Side-chain replacements in an antibody Fv against a ParB/Sulfiredoxin domain

The target is a ParB/Sulfiredoxin domain-containing protein from a Betaproteobacteria bacterium.

Target sequence (residues unprefixed): MRLERIRCTDISPDPRGGRYQSQQSDALADSIRLHGVLRPVLLRASSDGYVIVHGERRWRAAQSLGLEAIPALIVQDFPRSA

Starting Fv (heavy chain H: and light chain L:, each numbered sequentially): VH: EVQLQESGPSLVKPSQTLSLTCSVTGDSVTTGYWNWIRKFPGNKLEYMGYINSIGRAFYNPSLESRISITRDTSKNQYYLQLNSVTTEDTATYFCARDDPNRPSQYWGQGTTLTVSS VL: QAVVTQESALTTSPGETVTLTCRSSTGAVTIGNPANWVQEKPDHLFTGLIGGTSNRYPGVPARFSGSLIGDKAALTITGAQTEDEAIYFCALRYGKLWVFGGGTKLTVL

This is the structural model for those sequences.
């Protein structure tokens, strides 16, 4: 697991993912505008790039605010269950 | 210090495939964004695409049917392939790297390719 | 496809402040369209100056600054020097795609 800054445009939503509210809170946007994204998002690397595992609201807010990249922890795909 | 050097043919005939190599020293092609850019006669620049740190490529939609960008991590090289070239593909081709982890932008010296019969 | 427009040529003198602009055909340039500025000197010598609209790369002289002015991205050279004579390209990002302007030839007399 490595901490890296990943371009927002290289991140994709999880195709199996849950609902995402299209509206973001003003507080989250204001925090990201002032401080950037402080807590890394969680990504898994795949053949299609990086898929968001955790932190979708932070990623989408950063993208809408025009941030080039965000801090991310990158993991392998989960092992299959036996 | 990251250094990039383009290599390949200087002349290609119409309908053939252009193949260029970017040789990288001072850093690994597995870190950052590795771009291809070309400069036409008349000084217009066109962004062609990139390959990222995990080997995924993005292509300018204007080239998407003809372009391929790949890499060889053991040789620390990445490649441009452009199929079905025409005289309009005559340009100087540059490889370039940027990295959001280490803000910088490095360019190669460019290689001029002419498409002519 | 978006078109990015720059002044074709500008002339300045040593010690003067000059501002180069970068306009998008799609509307106002915002932080959502990060601007990169690159300098070209003979013989195809490209040097990155500014990324992310306002972030000067390490080693770039402090006289170069990037910003948004009105609806455009801008590169300002405060106290131009004779070695700043070059062609300056901006590139605006639209998603994953960079679109270059036509370049501005800066002459320092």
């Amino acid at each position: 697991m490595r901490l890296e800054r990943i371009r927002c445009t290289d991140i994709s939503p999880d195709p199996r993912g849950g609902r995402y509210q299209s509206q973001q809170s003003d507080a989250l946007a204001d925090s990201i505008r002032l401080h950037g994204v402080l807590r890394p998002v969680l990504l898994r690397a795949s053949s299609d790039g990086y898929v968001i595992v955790h932190g979708e609201r932070r990623w989408r807010a950063a993208q809408s605010l025009g941030l080039e990249a965000i801090p991310a922890l990158i993991v392998q795909d989960f092992p299959r269950s036996a | 210090e990251v250094q990039l050097q383009e290599s390949g043919p200087s002349l290609v005939k119409p309908s053939q495939t252009l193949s260029l190599t970017c040789s990288v020293t001072g850093d690994s092609v597995t870190t950052g964004y590795w771009n291809w850019i070309r400069k036409f006669p008349g000084n217009k620049l066109e962004y062609m695409g990139y390959i990222n740190s995990i080997g995924r490529a993005f292509y300018n939609p204007s080239l998407e049917s003809r372009i391929s960008i790949t890499r060889d991590t053991s040789k620390n090289q990445y490649y441009l392939q452009l199929n079905s070239v025409t005289t309009e593909d005559t340009a100087t081709y540059f490889c370039a790297r940027d990295d959001p982890n280490r803000p910088s932008q490095y360019w190669g010296q460019g290689t001029t390719l002419t498409v002519s019969s | 496809q978006a078109v990015v427009t720059q002044e074709s040529a500008l002339t300045t003198s040593p010690g003067e402040t000059v501002t180069l602009t970068c306009r998008s055909s799609t509307g106002a340039v915002t932080i959502g369209n990060p601007a990169n500025w690159v300098q070209e000197k003979p013989d195809h010598l490209f040097t990155g100056l500014i990324g992310g609209t306002s972030n000067r790369y390490p080693g770039v002289p402090a006289r170069f600054s990037g910003s948004l002015i009105g609806d455009k991205a801008a590169l300002t050279i405060t106290g131009a020097q004779t070695e700043d004579e070059a062609i300056y390209f901006c590139a605006l990002r639209y998603g994953k795609l960079w679109v270059f302007g036509g370049g501005t030839k800066l002459t320092v007399l």

Every structure and binding outcome here is computed, and none has been measured.

The first candidate combines H:Y50->H in CDR-H2 with L:K96->S in CDR-L3. Its predicted binding trails that of the parent, meaning the best design so far, here the starting Fv. In the parent, H:Y50 hydrogen-bonds to target D10 and L:K96 rests against T9. The shorter side chains may fall short of these partners, but the variant cannot be placed reliably, and neither replacement can be blamed alone.

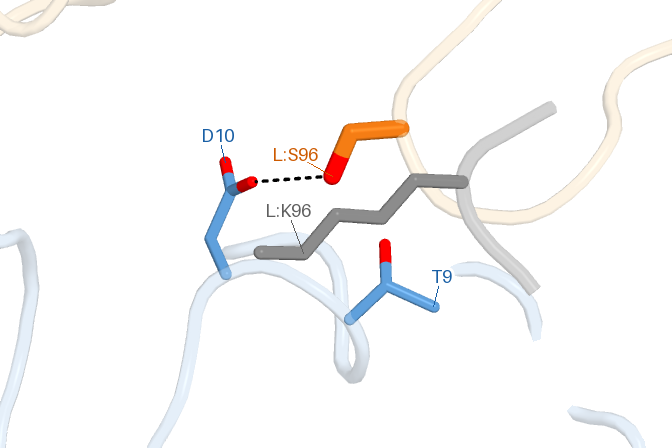
L:K96->S near target T9 and D10, with the old side chain gray, the new one orange and target residues blue. In every panel, a dashed line is a polar contact in that particular model; the text counts only contacts that most of the models share.

In the model, L:I31->F in CDR-L1 appears to leave the Fv worse at binding. The isoleucine only grazes target L65 and G66, so there is little contact to lose. A large, rigid ring may be hard to accommodate here, although the variant's position is too uncertain to show a clash.

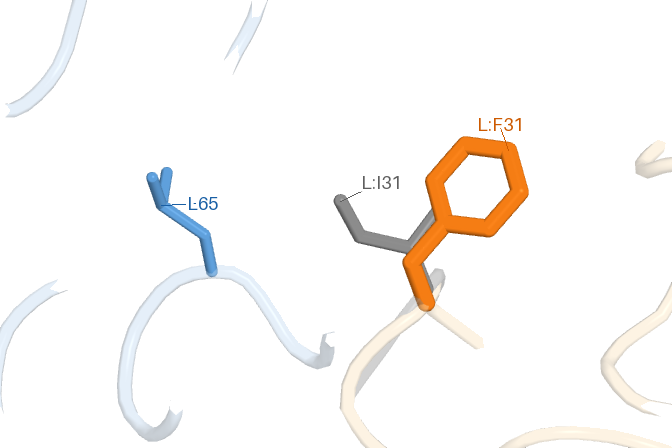
L:I31->F near target L65, with the variant laid onto the parent's pose.

The H:N101->L mutant, altered in CDR-H3, is expected to bind less avidly than the parent. The asparagine lies against target R5 and hydrogen-bonds to its backbone. A leucine side chain cannot make that bond, a plausible cause of the decline, though no dependable model of the complex emerges.

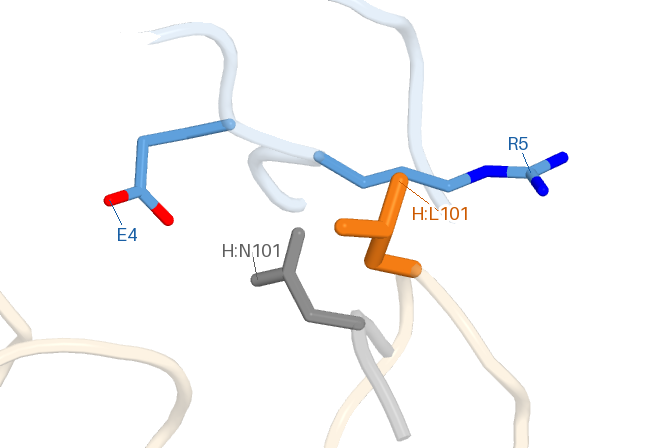
H:N101->L near target E4 and R5.

With H:I54->G in CDR-H2, predicted binding falls behind the parent's. The isoleucine sits against target G49 and Y50. Glycine removes this nonpolar surface and makes the loop more flexible. Either effect could matter, and the variant's docking remains unresolved.

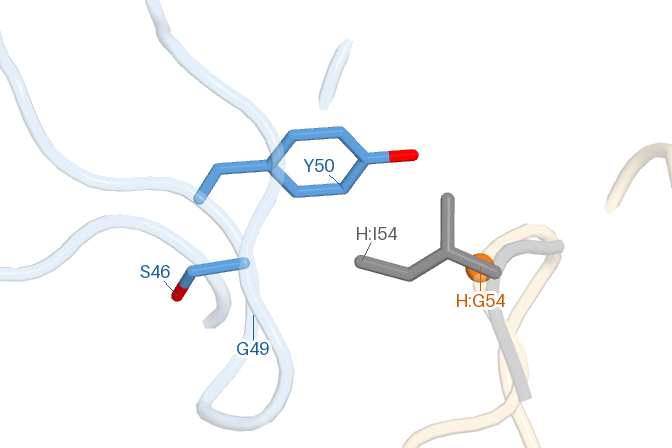
H:I54->G near target S46, G49 and Y50, overlaid on the parent's pose.

H:N101->F also appears to make a poorer binder in the model. Its new contacts cannot be read with confidence, but phenylalanine, like leucine, has no side-chain group to bond with the R5 backbone. Together these candidates suggest that the position needs polarity more than hydrophobic bulk.

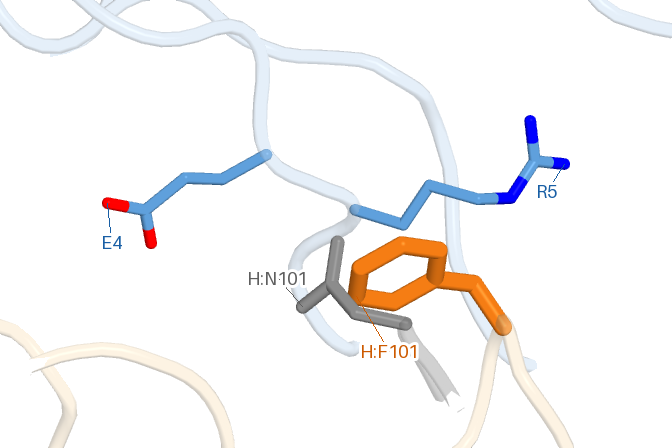
H:N101->F beside target E4 and R5.

A candidate carrying H:I54->T and, in CDR-L3, L:G95->P is predicted to bind less avidly than the parent. Threonine offers less nonpolar surface to target G49 and Y50, while proline restricts the backbone where glycine just brushes T9. No clear binding arrangement is found, and the two effects cannot be separated.

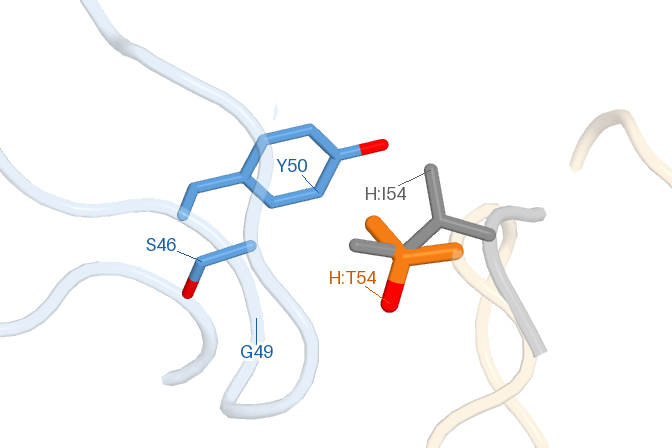
H:I54->T near target S46, G49 and Y50, superposed on the parent's pose.

Predicted binding by the H:R56->T variant, changed in CDR-H2, surpasses that of the parent. The arginine lies against target D48 without forming a salt bridge, whereas threonine settles against G49. A compact side chain may fit this target loop better than a long, flexible one whose charge goes unpaired. This candidate becomes the parent.

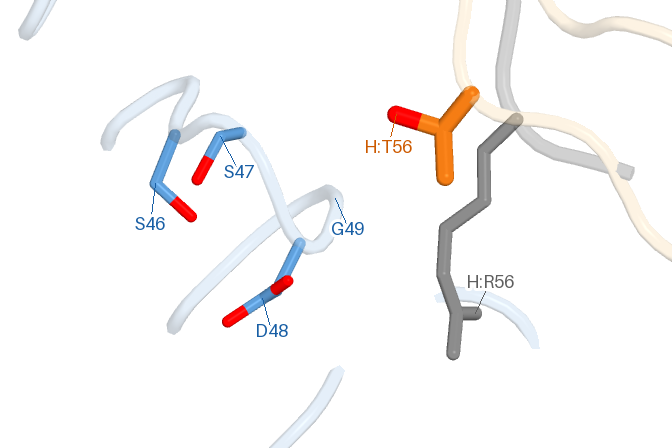
H:R56->T beside target S46, S47, D48 and G49.

In the model, H:Y33->N in CDR-H1 appears to leave the Fv far worse at binding. The tyrosine lies against target R7 and D10 and hydrogen-bonds to D10. Asparagine is polar but lacks both the ring and the reach, which probably explains the drop, although the variant has no trustworthy placement on the target.

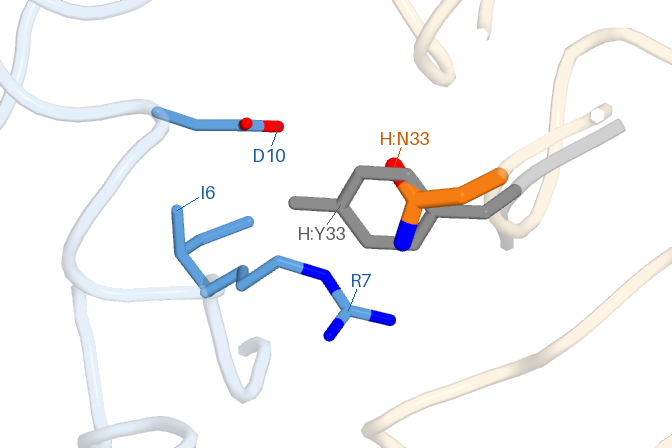
H:Y33->N near target I6, R7 and D10.

The double mutant H:T56->L with L:G95->T is expected to bind less avidly than the parent. Locally little changes: leucine still meets target G49, and the new threonine skims T9 as glycine did. Elsewhere, L:R93 gains a hydrogen bond to T9 but loses its contact and salt bridge with E68, and H:I54 loses contact with A45. These indirect losses may outweigh the gain, but cannot be traced to either replacement.

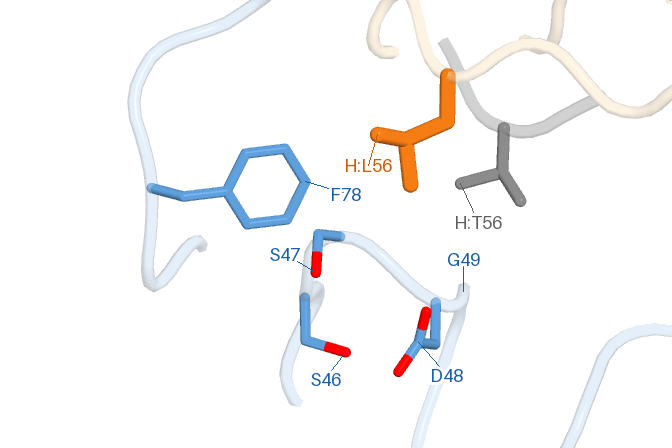
H:T56->L near target S46, S47, D48, G49 and F78.

With H:P100->Y in CDR-H3, computed binding far exceeds the parent's. Proline makes only glancing contact with target R5, R7 and A69. Tyrosine lies against R7, E68 and A69 and hydrogen-bonds to R7 and E68, so it seems to fill underused space while satisfying the charged groups around it. H:G32 (through its backbone) and H:S53 also gain hydrogen bonds to E4, and H:N52 meets target Y50, though H:N101 no longer lies against R5. This is the new parent.

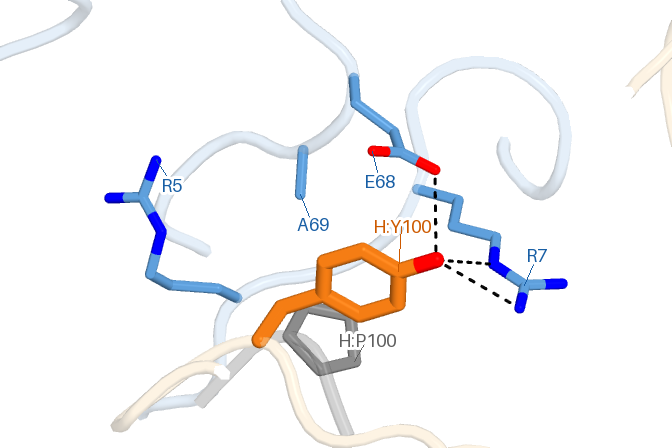
H:P100->Y among target R5, R7, E68 and A69.

H:Y33->I appears to leave the modelled Fv a much poorer binder. Isoleucine still touches target R7, but the tyrosine's hydrogen bonds to the R7 backbone and D10 disappear, as does its packing against D10. The H:G32 bond to E4 goes too, and H:N52 parts from D10 and target Y50. Since neither asparagine nor isoleucine substitutes well, the site probably needs the ring and hydroxyl together.

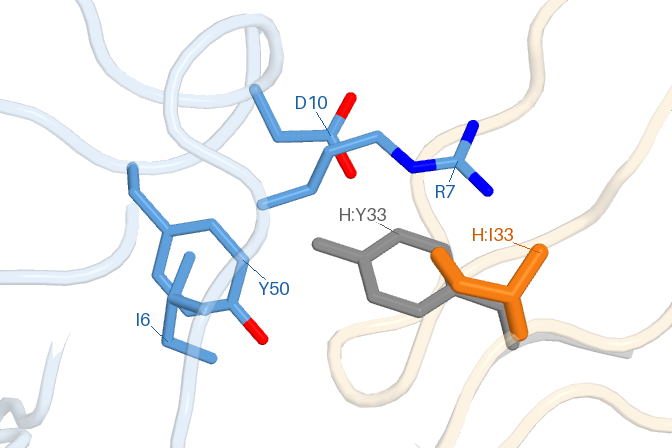
H:Y33->I near target I6, R7, D10 and Y50.

The L:I31->H mutant is predicted to bind about as well as the parent. Isoleucine now rests against target G66, and histidine makes only faint contact there. That contact evidently contributes little. The parent keeps its isoleucine.

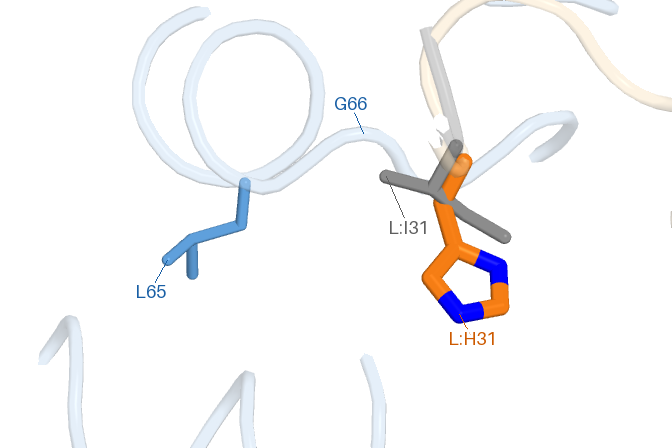
L:I31->H near target L65 and G66.

Predicted binding by the H:Y100->Q variant falls far below the parent's. Glutamine still hydrogen-bonds to target E68 and contacts R5, R7 and A69, but gives up the bond to R7 and the packing against E68. Backbone hydrogen bonds from H:G32 to E4 and from H:S53 to target Y50 also vanish. A flexible polar chain apparently cannot brace the interface as the tyrosine ring does.

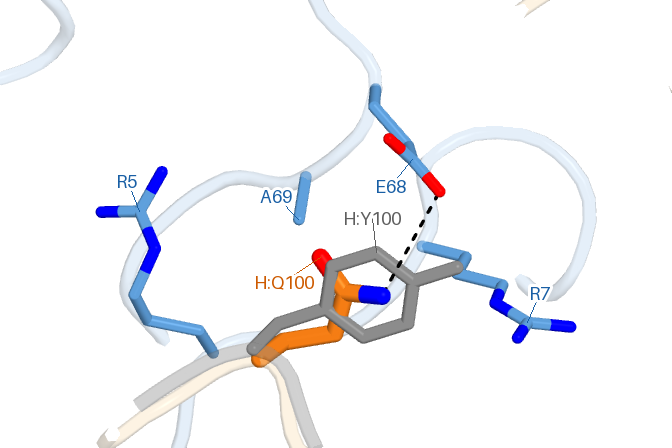
H:Y100->Q among target R5, R7, E68 and A69.

In the model, L:I31->L leaves the Fv no better or worse at binding. Leucine sits against target G66 just as its isomer does, so the branching of the side chain seems unimportant. The replacement is not kept.

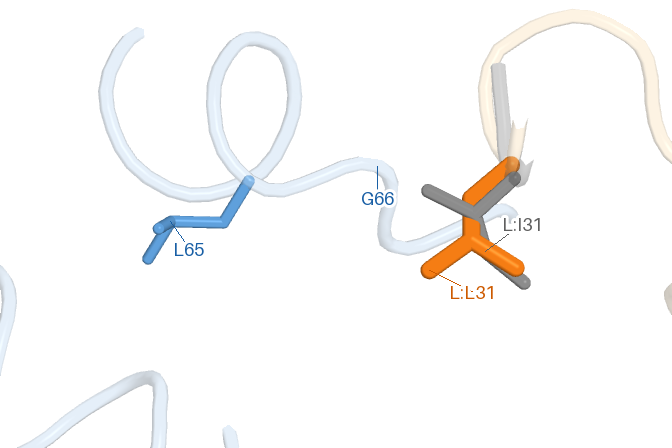
L:I31->L near target L65 and G66.

The candidate pairing H:N101->S with L:P34->F in CDR-L1 is expected to bind more avidly than the parent. Serine gives up the asparagine's contact with target E4 but keeps a hydrogen bond to the R5 backbone, consistent with a need for a polar residue here. Phenylalanine retains the proline's contact with E68 and extends to L67, a suitably hydrophobic partner. Neither replacement is tested alone, so the gain belongs to the pair, and both pass into the new parent.

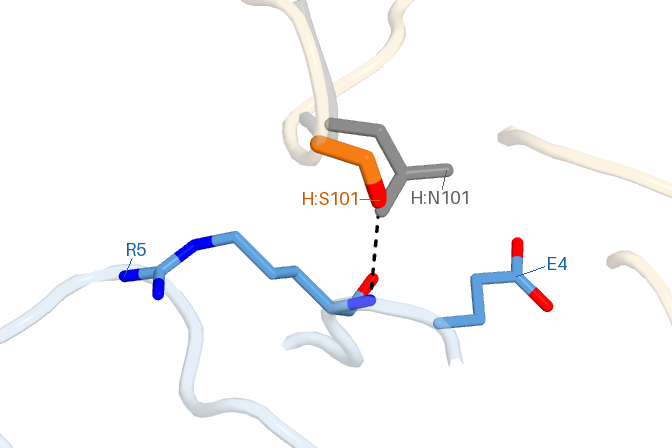
H:N101->S beside target E4 and R5.

When L:I31->L is made in this parent, predicted binding again resembles the parent's. Leucine now only brushes target G66, while L:F34 gains contact with it, and H:D99 comes close to the similarly charged E4. These shifts either offset one another or matter little, and isoleucine stays.

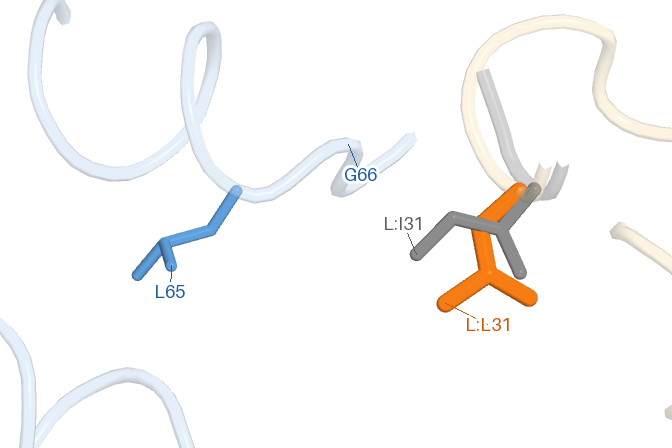
L:I31->L beside target L65 and G66.

H:N52->D in CDR-H2 appears to weaken binding in the model. The asparagine hydrogen-bonds to target D10 and lies against target Y50. Aspartate has nearly the same shape, but exchanges a hydrogen-bond donor for a negative charge next to D10, which likely repels it. H:Y50 also loses its packing against D10, and the H:S53 backbone loses its bond to target Y50.

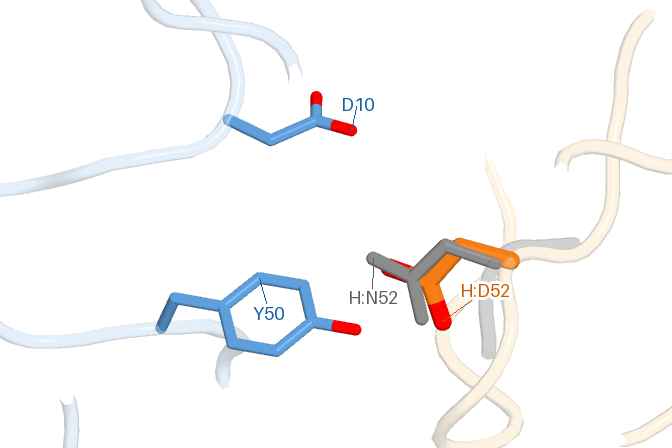
H:N52->D near target D10 and Y50.

The mutant combining H:I54->T with L:G52->I in CDR-L2 is predicted to bind far less avidly than the parent. H:I54 nestles against target A45, G49 and Y50, a patch that threonine may cover less well. L:G52 just reaches E68, where a branched side chain could crowd the interface. The variant's placement is uncertain and the blame cannot be divided, so the parent stands.

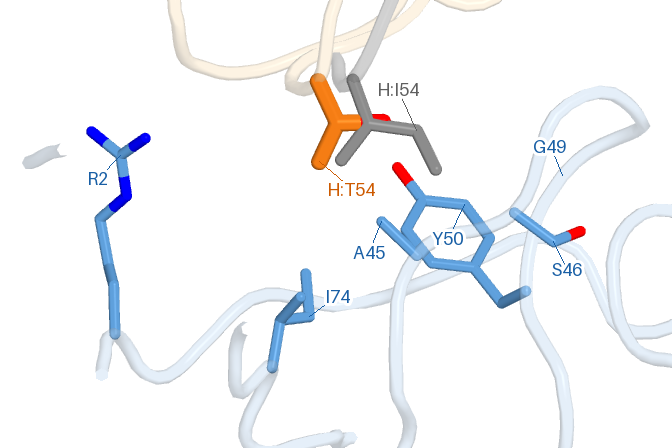
H:I54->T near target R2, A45, S46, G49, Y50 and I74.

The best design overall carries H:R56->T, H:P100->Y, H:N101->S and L:P34->F. It is predicted to bind far better than the starting Fv, and its interface is modelled with confidence.

Final Fv: VH: EVQLQESGPSLVKPSQTLSLTCSVTGDSVTTGYWNWIRKFPGNKLEYMGYINSIGTAFYNPSLESRISITRDTSKNQYYLQLNSVTTEDTATYFCARDDYSRPSQYWGQGTTLTVSS VL: QAVVTQESALTTSPGETVTLTCRSSTGAVTIGNFANWVQEKPDHLFTGLIGGTSNRYPGVPARFSGSLIGDKAALTITGAQTEDEAIYFCALRYGKLWVFGGGTKLTVL

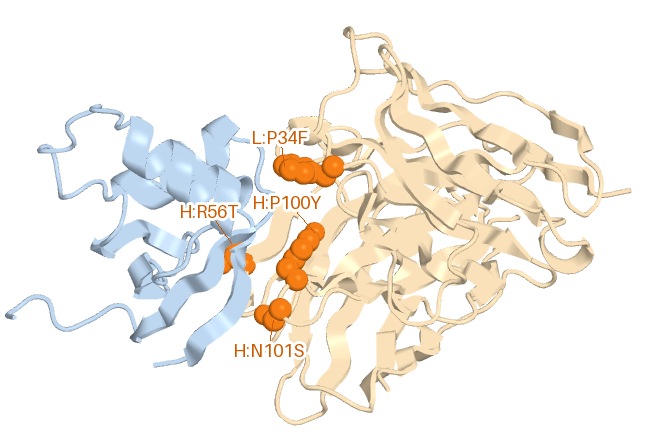
The whole final complex, with the target pale blue, the Fv pale orange and side chains that differ from the start shown as orange spheres.

Above all, the predictions favor tyrosines at H:33 and H:100, which combine ring packing with hydrogen bonds around target R7, D10 and E68. Every substitute tried for either tyrosine is computed to bind far worse. Around them, the favored design keeps salt bridges from H:D98 to R7 and from L:R93 to E68, and offers D10 neutral hydrogen-bond donors at H:50 and H:52.

At the target's A45, G49 and Y50 patch, the predictions favor hydrophobic isoleucine at H:54, with compact threonine at H:56. A small polar residue at H:101 suits the R5 backbone, and phenylalanine at L:34 fits against L67 and E68, though serine and phenylalanine are supported only as a pair. L:31 tolerates isoleucine, leucine or histidine. The changes to avoid, on these predictions, are a negative charge beside D10, hydrophobic residues at H:101, loss of side-chain bulk at H:54, and phenylalanine at L:31.